# Nanobody substitutions at the surface of CbiX

The target is the cobalamin (vitamin B12) biosynthesis protein CbiX from Pseudomonadota.

Target sequence: MTHLLVVAHGSRQDSSNAEIRELVARLRKNCTLFASIDYAFLEIAKPSIKDALRQQIANGALDIVVLPYFLSAGRHVVTDIPEQIRQVSVDAPSIKIKIAPYLGASEKIDDLLIHLVFSSYY

Starting nanobody, numbered sequentially along the chain: DVQLVESGGGLVQPGGSLRLSCAASGFTFSSYNMGWFRQAPGKEREFIGAIDDAGNIEFYAVSEWGRFTISRDNSKNTLYLQMNSLRPEDTAVYYCAAILGFTWTDDTKYSYWGQGTLVTVSS

This is the structural model for those sequences.
């Protein structure tokens, strides 16, 4: 059973963080592919990656996919996410964690951009 | 002497599978994170994916997501790359490399490199 963790950067402006929480709420309603779908923030906002992973492990997760919700990946996204995951995984050596490509790296991003431009009707 | 020796390369048909091995010696393998890179003729070296020292955290480049699987066996000092659904564009020399830390996509941060094994995907 695979669990999903959507990771966003985190913001002092809670309206930005609320958008992530609402996205995950919609995913939970519309997607049955995962045992659970949760969110976490790299910094500032709660829950942290550490806390969210620990909660999934406490709920019985053995396989977790981490999805970086970023449109571009700088060094911080590629490096910081594995580092924070490591801090949890040393205490749970049976857990397998796969880090998916970040959102902006999707091959479908071009189609989404075109859709957003042309989806408006009068 | 530190050595990383890749093996398992060869000729394979499109849609086929291949498993590469990387035998490590001369350093404490279980203390290092490991990565796989490839270089096609005339192209820059490309990051494929990486795995942490315990084998708990895997990270992949977008084009290899779902097709390639990295694993390691610390008791045998060996890193593996399982490649499925191979395509002609996967033709390259494949390198394993060892790194301390998490700048996994930056090839300039890797401490040790293998000499490579050739994978050719052609009918």
């Amino acid at each position: 059973m695979t669990h999903l963790l959507v990771v966003a950067h985190g913001s002092r402006q809670d309206s930005s963080n609320a958008e992530i929480r609402e996205l995950v709420a919609r995913l939970r309603k519309n997607c049955t592919l995962f045992a659970s779908i949760d969110y976490a923030f790299l910094e500032i906002a709660k829950p942290s990656i550490k806390d969210a992973l620990r909660q999934q492990i406490a709920n019985g997760a053995l396989d977790i996919v981490v999805l970086p919700y970023f449109l571009s990946a700088g060094r911080h996204v590629v490096t910081d996410i594995p580092e924070q995951i490591r801090q949890v995984s040393v205490d749970a050596p049976s857990i397998k964690i796969k880090i998916a490509p970040y959102l902006g790296a999707s091959e479908k991003i071009d189609d989404l951009l075109i859709h957003l431009v042309f989806s408006s009707y009068y | 002497d530190v050595q990383l020796v890749e093996s398992g390369g060869g000729l394979v048909q499109p849609g086929g599978s291949l498993r590469l091995s990387c035998a490590a010696s001369g350093f404490t393998f279980s203390s290092y994170n490991m990565g796989w890179f490839r270089q096609a003729p005339g192209k820059e070296r490309e990051f494929i994916g990486a795995i942490d020292d315990a084998g708990n955290i895997e990270f992949y480049a977008v084009s290899e997501w779902g097709r390639f699987t990295i694993s390691r066996d610390n008791s045998k000092n060996t890193l593996y790359l399982q490649m499925n659904s191979l395509r002609p564009e996967d033709t390259a020399v494949y390198y394993c490399a060892a790194i301390l830390g998490f700048t996994w996509t930056d090839d300039t941060k890797y401490s040790y490199w293998g000499q490579g094994t050739l994978v050719t995907v052609s009918s």

All structures and binding effects described here are computed; none are measured.

## The CDR2 strand and the CDR3 tryptophan

The first mutant carries Ile57Phe in CDR2, where isoleucine packs against target Ile85, Arg86 and Ile99. Predicted affinity turns out lower than for the starting design, which remains the template, the best design so far. The mutant cannot be placed reliably on the target. A phenyl ring may fit poorly where the smaller, branched side chain meets both a target helix and a strand.

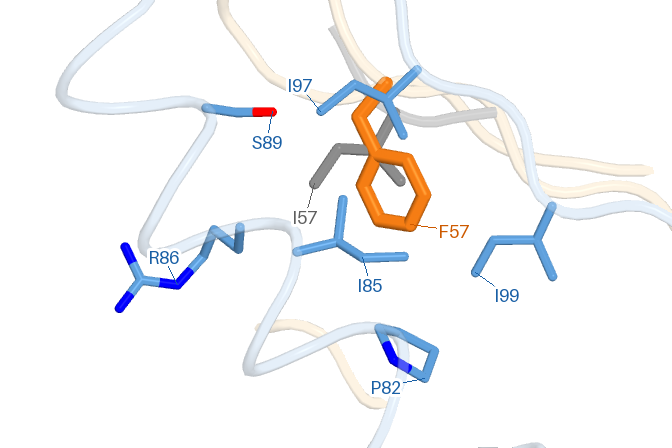
Ile57Phe with target Ile85, Arg86 and Ile99, showing the old side chain in gray, the new one in orange and the target residues in blue. Throughout, dashed lines are the polar contacts of just the one model drawn; the discussion ignores those that don't recur across predictions.

Trp104Val replaces a CDR3 tryptophan that rests on target Pro82. In the model, the complex is destabilized, and the template stays. No dependable binding geometry emerges. Aromatic rings stack well on proline, and valine probably lacks the reach and flat surface to do the same.

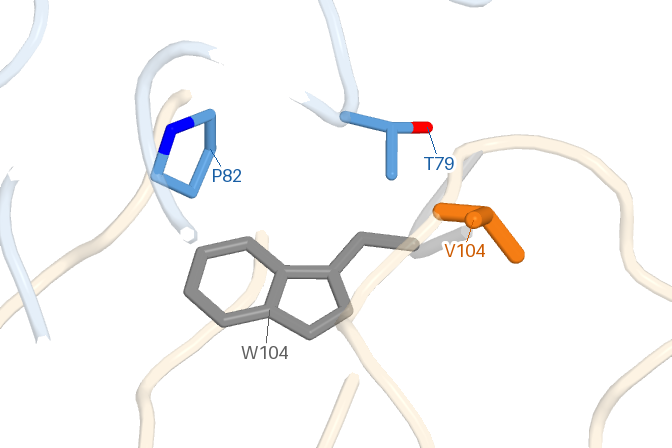
Trp104Val, laid onto the template's pose, with target Thr79 and Pro82.

Gly55Tyr, Ile57Phe and Phe59Asp come together in CDR2. The Gly55 backbone hydrogen-bonds to target Lys96, Ile57 packs as before, and Phe59 lies against target Val78 and Ile99. The set yields a looser predicted binder with an uncertain pose and is dropped. Ile57Phe is unfavorable alone, so the effects of the other two are unknown, although aspartate is a poor chemical match for a nonpolar patch.

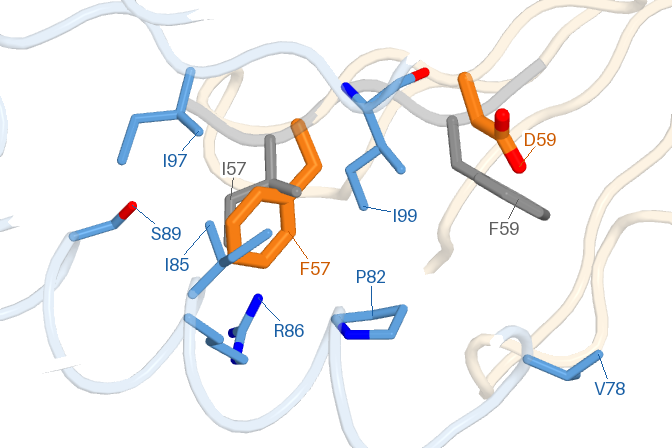
Ile57Phe and Phe59Asp with target Val78, Ile85, Arg86 and Ile99.

Glu58Gln alters a residue whose backbone pairs with that of target Ile97 and Ile99, as in a β-sheet, and which also leans on target Lys98. Predicted affinity is compromised, so Glu58 stays. The model gives no trustworthy contacts for the mutant. Glutamine has nearly the same shape and could make the same backbone bonds, which suggests that the negative charge beside the lysine matters.

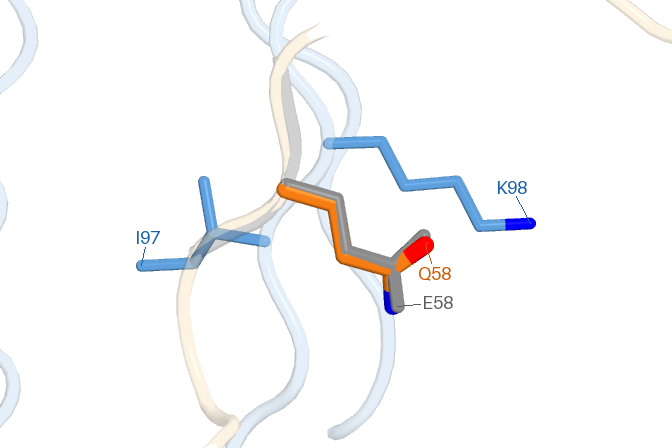
Glu58Gln with target Ile97 and Lys98.

## Target Arg86 and the neighboring strand

Asn33Asp changes a CDR1 residue that only grazes target Arg86. Computed affinity turns out higher, and this mutant becomes the template. Asp33 forms a salt bridge with the arginine, the likely source of the gain, since the substitution adds a complementary charge with little change in size. Elsewhere, binder Phe102 gains packing against target Thr79, and binder Asn56 loses a hydrogen bond to the backbone of target Ile95.

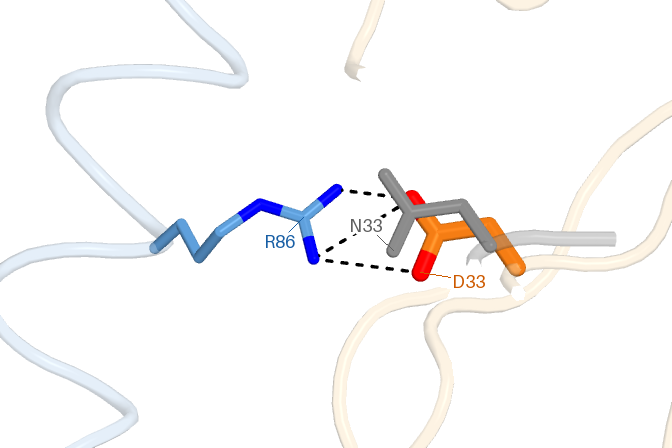
Asn33Asp with target Arg86.

Ile57Asn replaces the isoleucine that now contacts target Ile85, Arg86, Ser89 and Ile99. The modeled complex is strongly destabilized, and Ile57 is kept. There is no reliable pose to inspect, but an amide between two target isoleucines would probably shed water without finding good hydrogen-bond partners. Together with the phenylalanine result, this suggests that the site selects for both nonpolar character and shape.

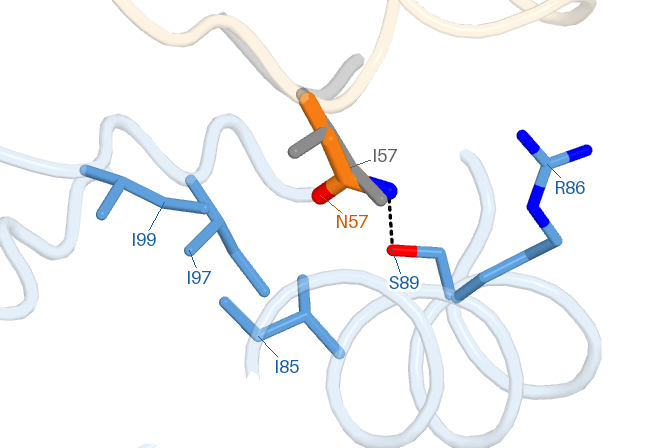
Ile57Asn with target Ile85, Arg86, Ser89, Ile97 and Ile99.

Glu58Pro returns to the residue that pairs with target Ile97 and Ile99 and lies along target Lys98. It yields a far looser predicted binder, with no settled placement, and is discarded. Like glutamine, proline removes the charge. It also lacks a backbone NH and restricts the chain's geometry, so disrupted strand pairing may account for the size of the loss.

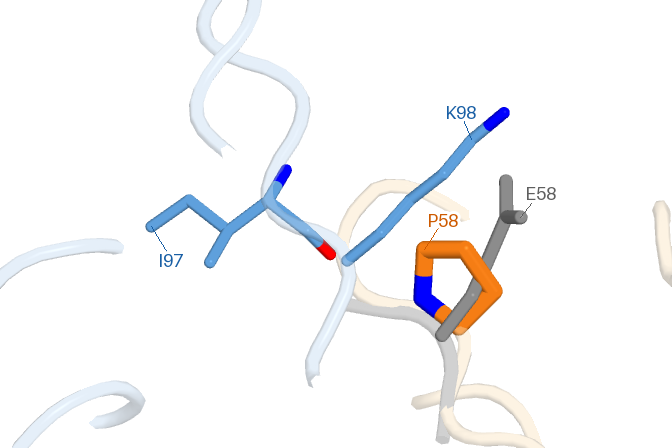
Glu58Pro, laid onto the template's pose, with target Ile97 and Lys98.

The next mutant combines Asn56Gln, Phe59Arg and Thr103Ser. In the template, Asn56 hydrogen-bonds to the backbone of target Pro93 and pairs its own backbone with target Ile97. Phe59 touches target Ile99, and Thr103 brushes target Thr79. Predicted affinity is essentially unaltered, and the template stands.

Gln56 keeps the backbone pairing, bonds to the backbone of target Ser89, Ala92 and Ile95, and packs against target Ser89 and Pro93. Arg59 bonds to the backbone of target Val77 and Val78 while lying against target Val77 and Ile99. Ser103 remains peripheral, and binder Ile57 loses contact with target Ser89. The added hydrogen bonds bring no net gain, perhaps because they only repay the cost of taking polar groups out of water.

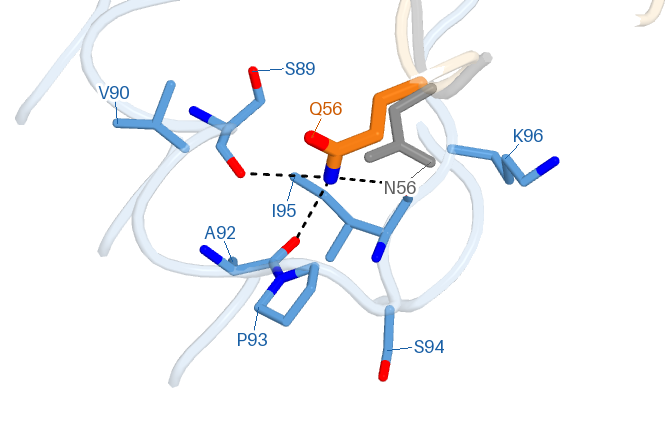
Asn56Gln with target Ser89, Ala92, Pro93, Ile95 and their neighbors.

## The target helix and the loop beyond it

Ile57Glu, Phe102Tyr and Thr105His change three packing residues. Ile57 sits against target Ile85, Arg86, Ser89 and Ile99, Phe102 against target Thr79 and Glu83, and Thr105 against target Val78. Predicted affinity turns out much lower, and none is carried forward. The mutant's position on the target is unresolved. A charge at position 57 is a plausible cause, given the asparagine result, but the two larger CDR3 side chains may contribute.

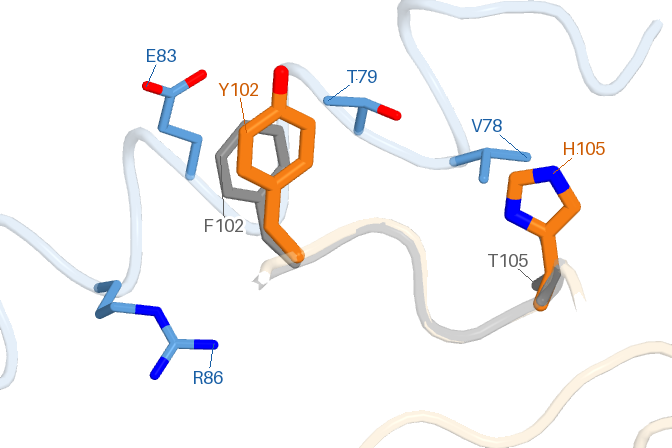
Phe102Tyr and Thr105His, laid onto the template's pose, with target Val78, Thr79, Glu83 and Arg86.

Asp52Glu lengthens a CDR2 side chain that has only marginal contact with target Arg86. The modeled complex is about as stable as before, so Asp52 stays. Glu52 packs against the arginine without forming a salt bridge. With binder Asp33 already paired to that charge, a longer acid may have little to add.

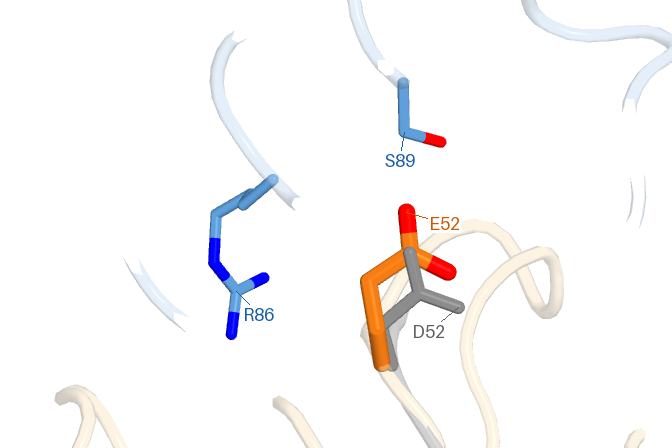
Asp52Glu with target Arg86 and Ser89.

Ala54Val, Thr103Asp and Ser111Asp follow. Ala54 in CDR2 and Ser111 in CDR3 have no persistent target contact, and Thr103 just reaches target Thr79. The combination yields a binder predicted to be roughly equivalent to the template and is not adopted. Asp103 hydrogen-bonds to target Thr79, while Val54 and Asp111 find no steady partner. A bond at the rim probably gains little over one made with water.

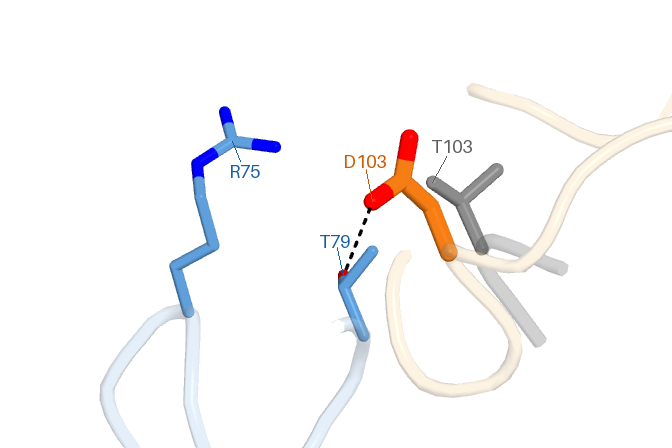
Thr103Asp with target Arg75 and Thr79.

Asp33Asn, Trp104Phe and Ser111Ala replace, respectively, the salt-bridge partner of target Arg86, the ring on target Pro82 and a serine with no lasting contact. Predicted affinity is severely compromised, and the template is retained. No credible pose is found. Undoing the favorable charge at position 33 probably costs something, and the smaller ring at 104 may add to it, but their shares cannot be separated.

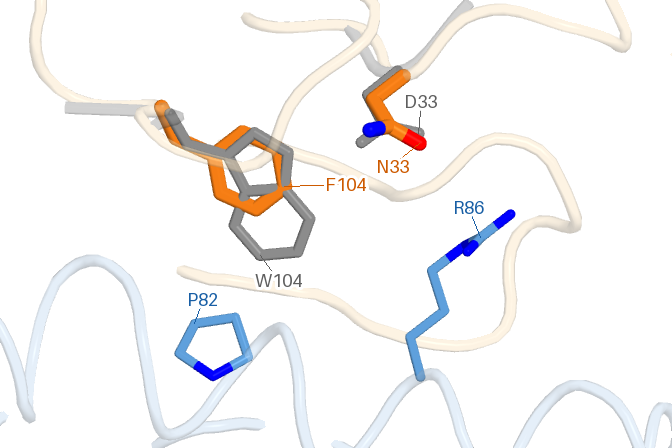
Trp104Phe and Asp33Asn with target Pro82 and Arg86.

Asn56Met is combined with Thr103Asp and Ser111Asp. Asn56 bonds to the backbone of target Pro93 and Ile97, Thr103 skims target Thr79, and Ser111 has no regular partner. Computed affinity turns out higher, and all three substitutions join Asp33 in the new template.

Met56 keeps the backbone bond to target Ile97 and trades the other hydrogen bond for packing against target Ser89 and Ile97. Binder Ile57 gives up its contact with that serine. Asp103 only grazes target Arg75 and Thr79, and Asp111 makes no steady contact. The two aspartates brought no gain alongside Ala54Val, so methionine's flexible, nonpolar side chain is the likeliest contributor, though it is not tested alone.

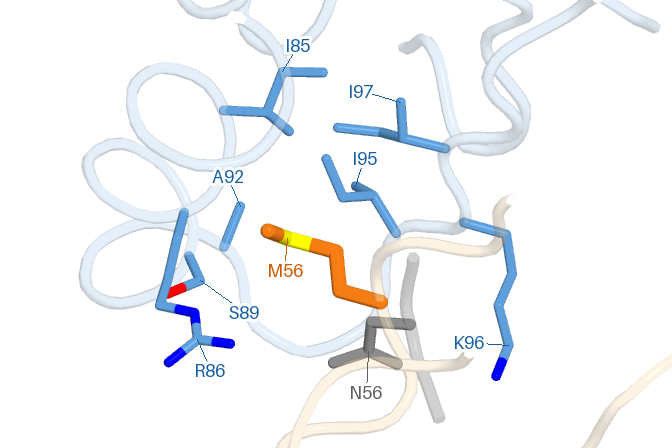
Asn56Met with target Ile85, Ser89, Ile95, Ile97 and their neighbors.

## Around target Pro82 and Arg86

Phe59Tyr, Phe102Gly and Trp104Ala alter three aromatic residues. In this template, Phe59 contacts target Val78 and Ile99, Phe102 spreads over target Thr79, Pro82, Glu83 and Arg86, and Trp104 also meets that proline. When the set is modeled, the complex is greatly destabilized, so the template stays. The mutant has no well-defined docking position. Removing both CDR3 rings probably strips much of the packing from the helix, and glycine may loosen the loop. The effect of Tyr59 cannot be read separately.

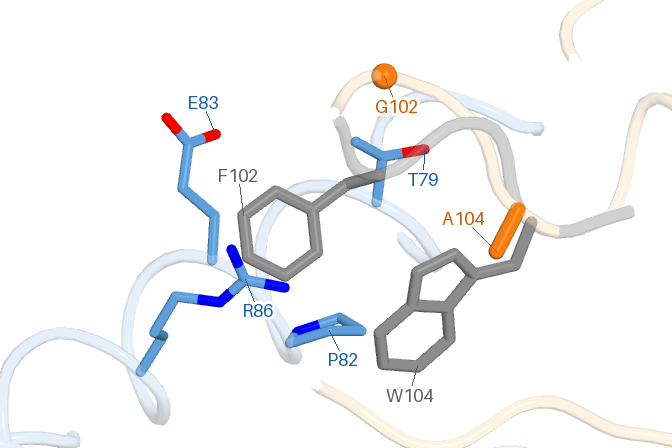
Phe102Gly and Trp104Ala, laid onto the template's pose, with target Thr79, Pro82, Glu83 and Arg86.

Trp104Tyr exchanges the ring on target Pro82 for another aromatic. It yields a much looser predicted binder, and Trp104 is kept. Tyr104 hydrogen-bonds to target Arg86 in place of packing on the proline. Binder Asp103 gains a hydrogen bond to target Thr79, while framework Trp65 loses contact with target Ile99. As with valine, the likely lesson is that the broad indole surface is hard to replace, even with new polar contacts.

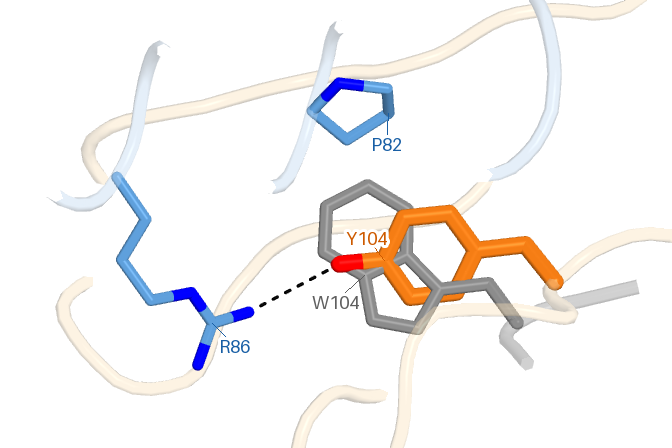
Trp104Tyr with target Pro82 and Arg86.

Asp52Leu puts a nonpolar side chain where aspartate lightly touches target Arg86. Predicted affinity is compromised, and the substitution is dropped. Leu52 packs against the arginine and binder Asp53 gains a salt bridge to it, but binder Phe102 loses its packing against target Pro82 and Arg86. Glutamate at 52 also packed on the arginine, without a penalty, so the cost may come from the lost polarity or the disturbance of Phe102.

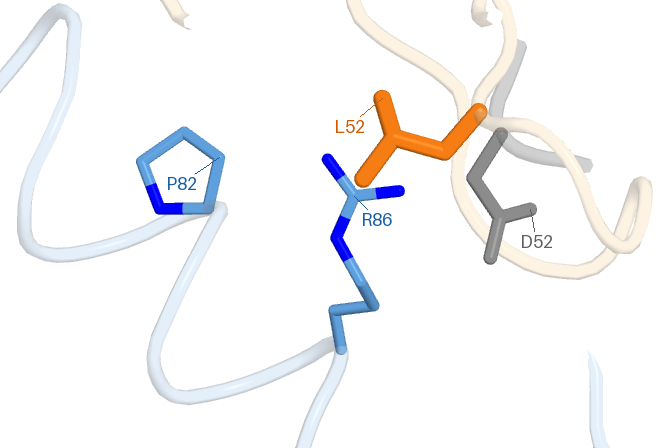
Asp52Leu with target Pro82 and Arg86.

Asp53Asn neutralizes a CDR2 residue that formed a salt bridge with target Arg86 in the starting design but only brushes it in the template. Predicted affinity turns out higher, and the mutant becomes the template. Asn53 touches the arginine just as lightly, so the contacts do not explain the gain. One possibility is less repulsion from binder Asp33 and Asp52.

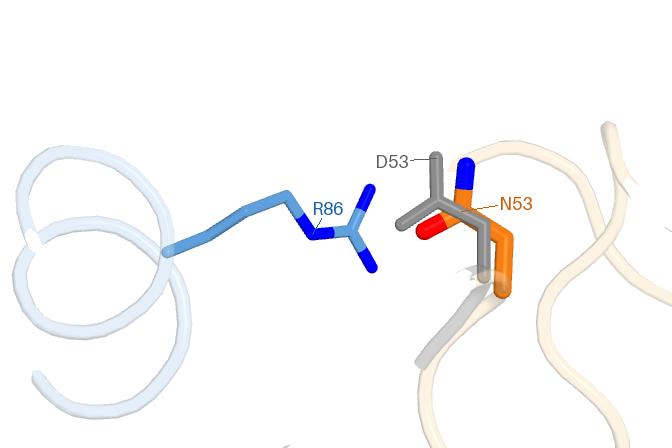
Asp53Asn with target Arg86.

## The whole interface

The best design carries Asn33Asp, Asp53Asn, Asn56Met, Thr103Asp and Ser111Asp. It is predicted to bind far better than the starting nanobody, with moderate confidence in the modeled interface.

Final sequence: DVQLVESGGGLVQPGGSLRLSCAASGFTFSSYDMGWFRQAPGKEREFIGAIDNAGMIEFYAVSEWGRFTISRDNSKNTLYLQMNSLRPEDTAVYYCAAILGFDWTDDTKYDYWGQGTLVTVSS

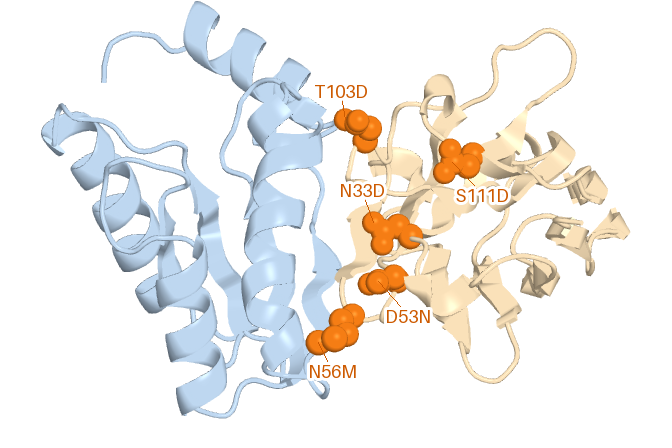
The final complex, with the target in pale blue, the binder in pale orange and the side chains that differ from the start as orange spheres.

The predictions favor a binder whose CDR2 pairs with the target strand at Ile97 and Ile99 through the backbone of binder positions 56 and 58. Along that stretch, they favor isoleucine at 57, glutamate at 58 beside target Lys98, and probably methionine at 56. Position 59 packs against target Ile99 and accepts arginine as well as phenylalanine, at least in one combination. Framework Val62 and Trp65 extend the packing around target Pro101, though neither is varied here.

On the target helix, the predictions favor binder Trp104 against target Pro82 and binder Asp33 opposite target Arg86. With that salt bridge in place, they prefer neutral asparagine at 53 and aspartate over leucine at 52. Binder Phe102 and Thr105 also cover the helix, but are changed only alongside other residues.

The predictions disfavor an aromatic or polar residue at 57, proline or loss of charge at 58, and smaller side chains at 104. Added hydrogen bonds and salt bridges do not reliably improve predicted binding, particularly when aromatic packing is lost in exchange.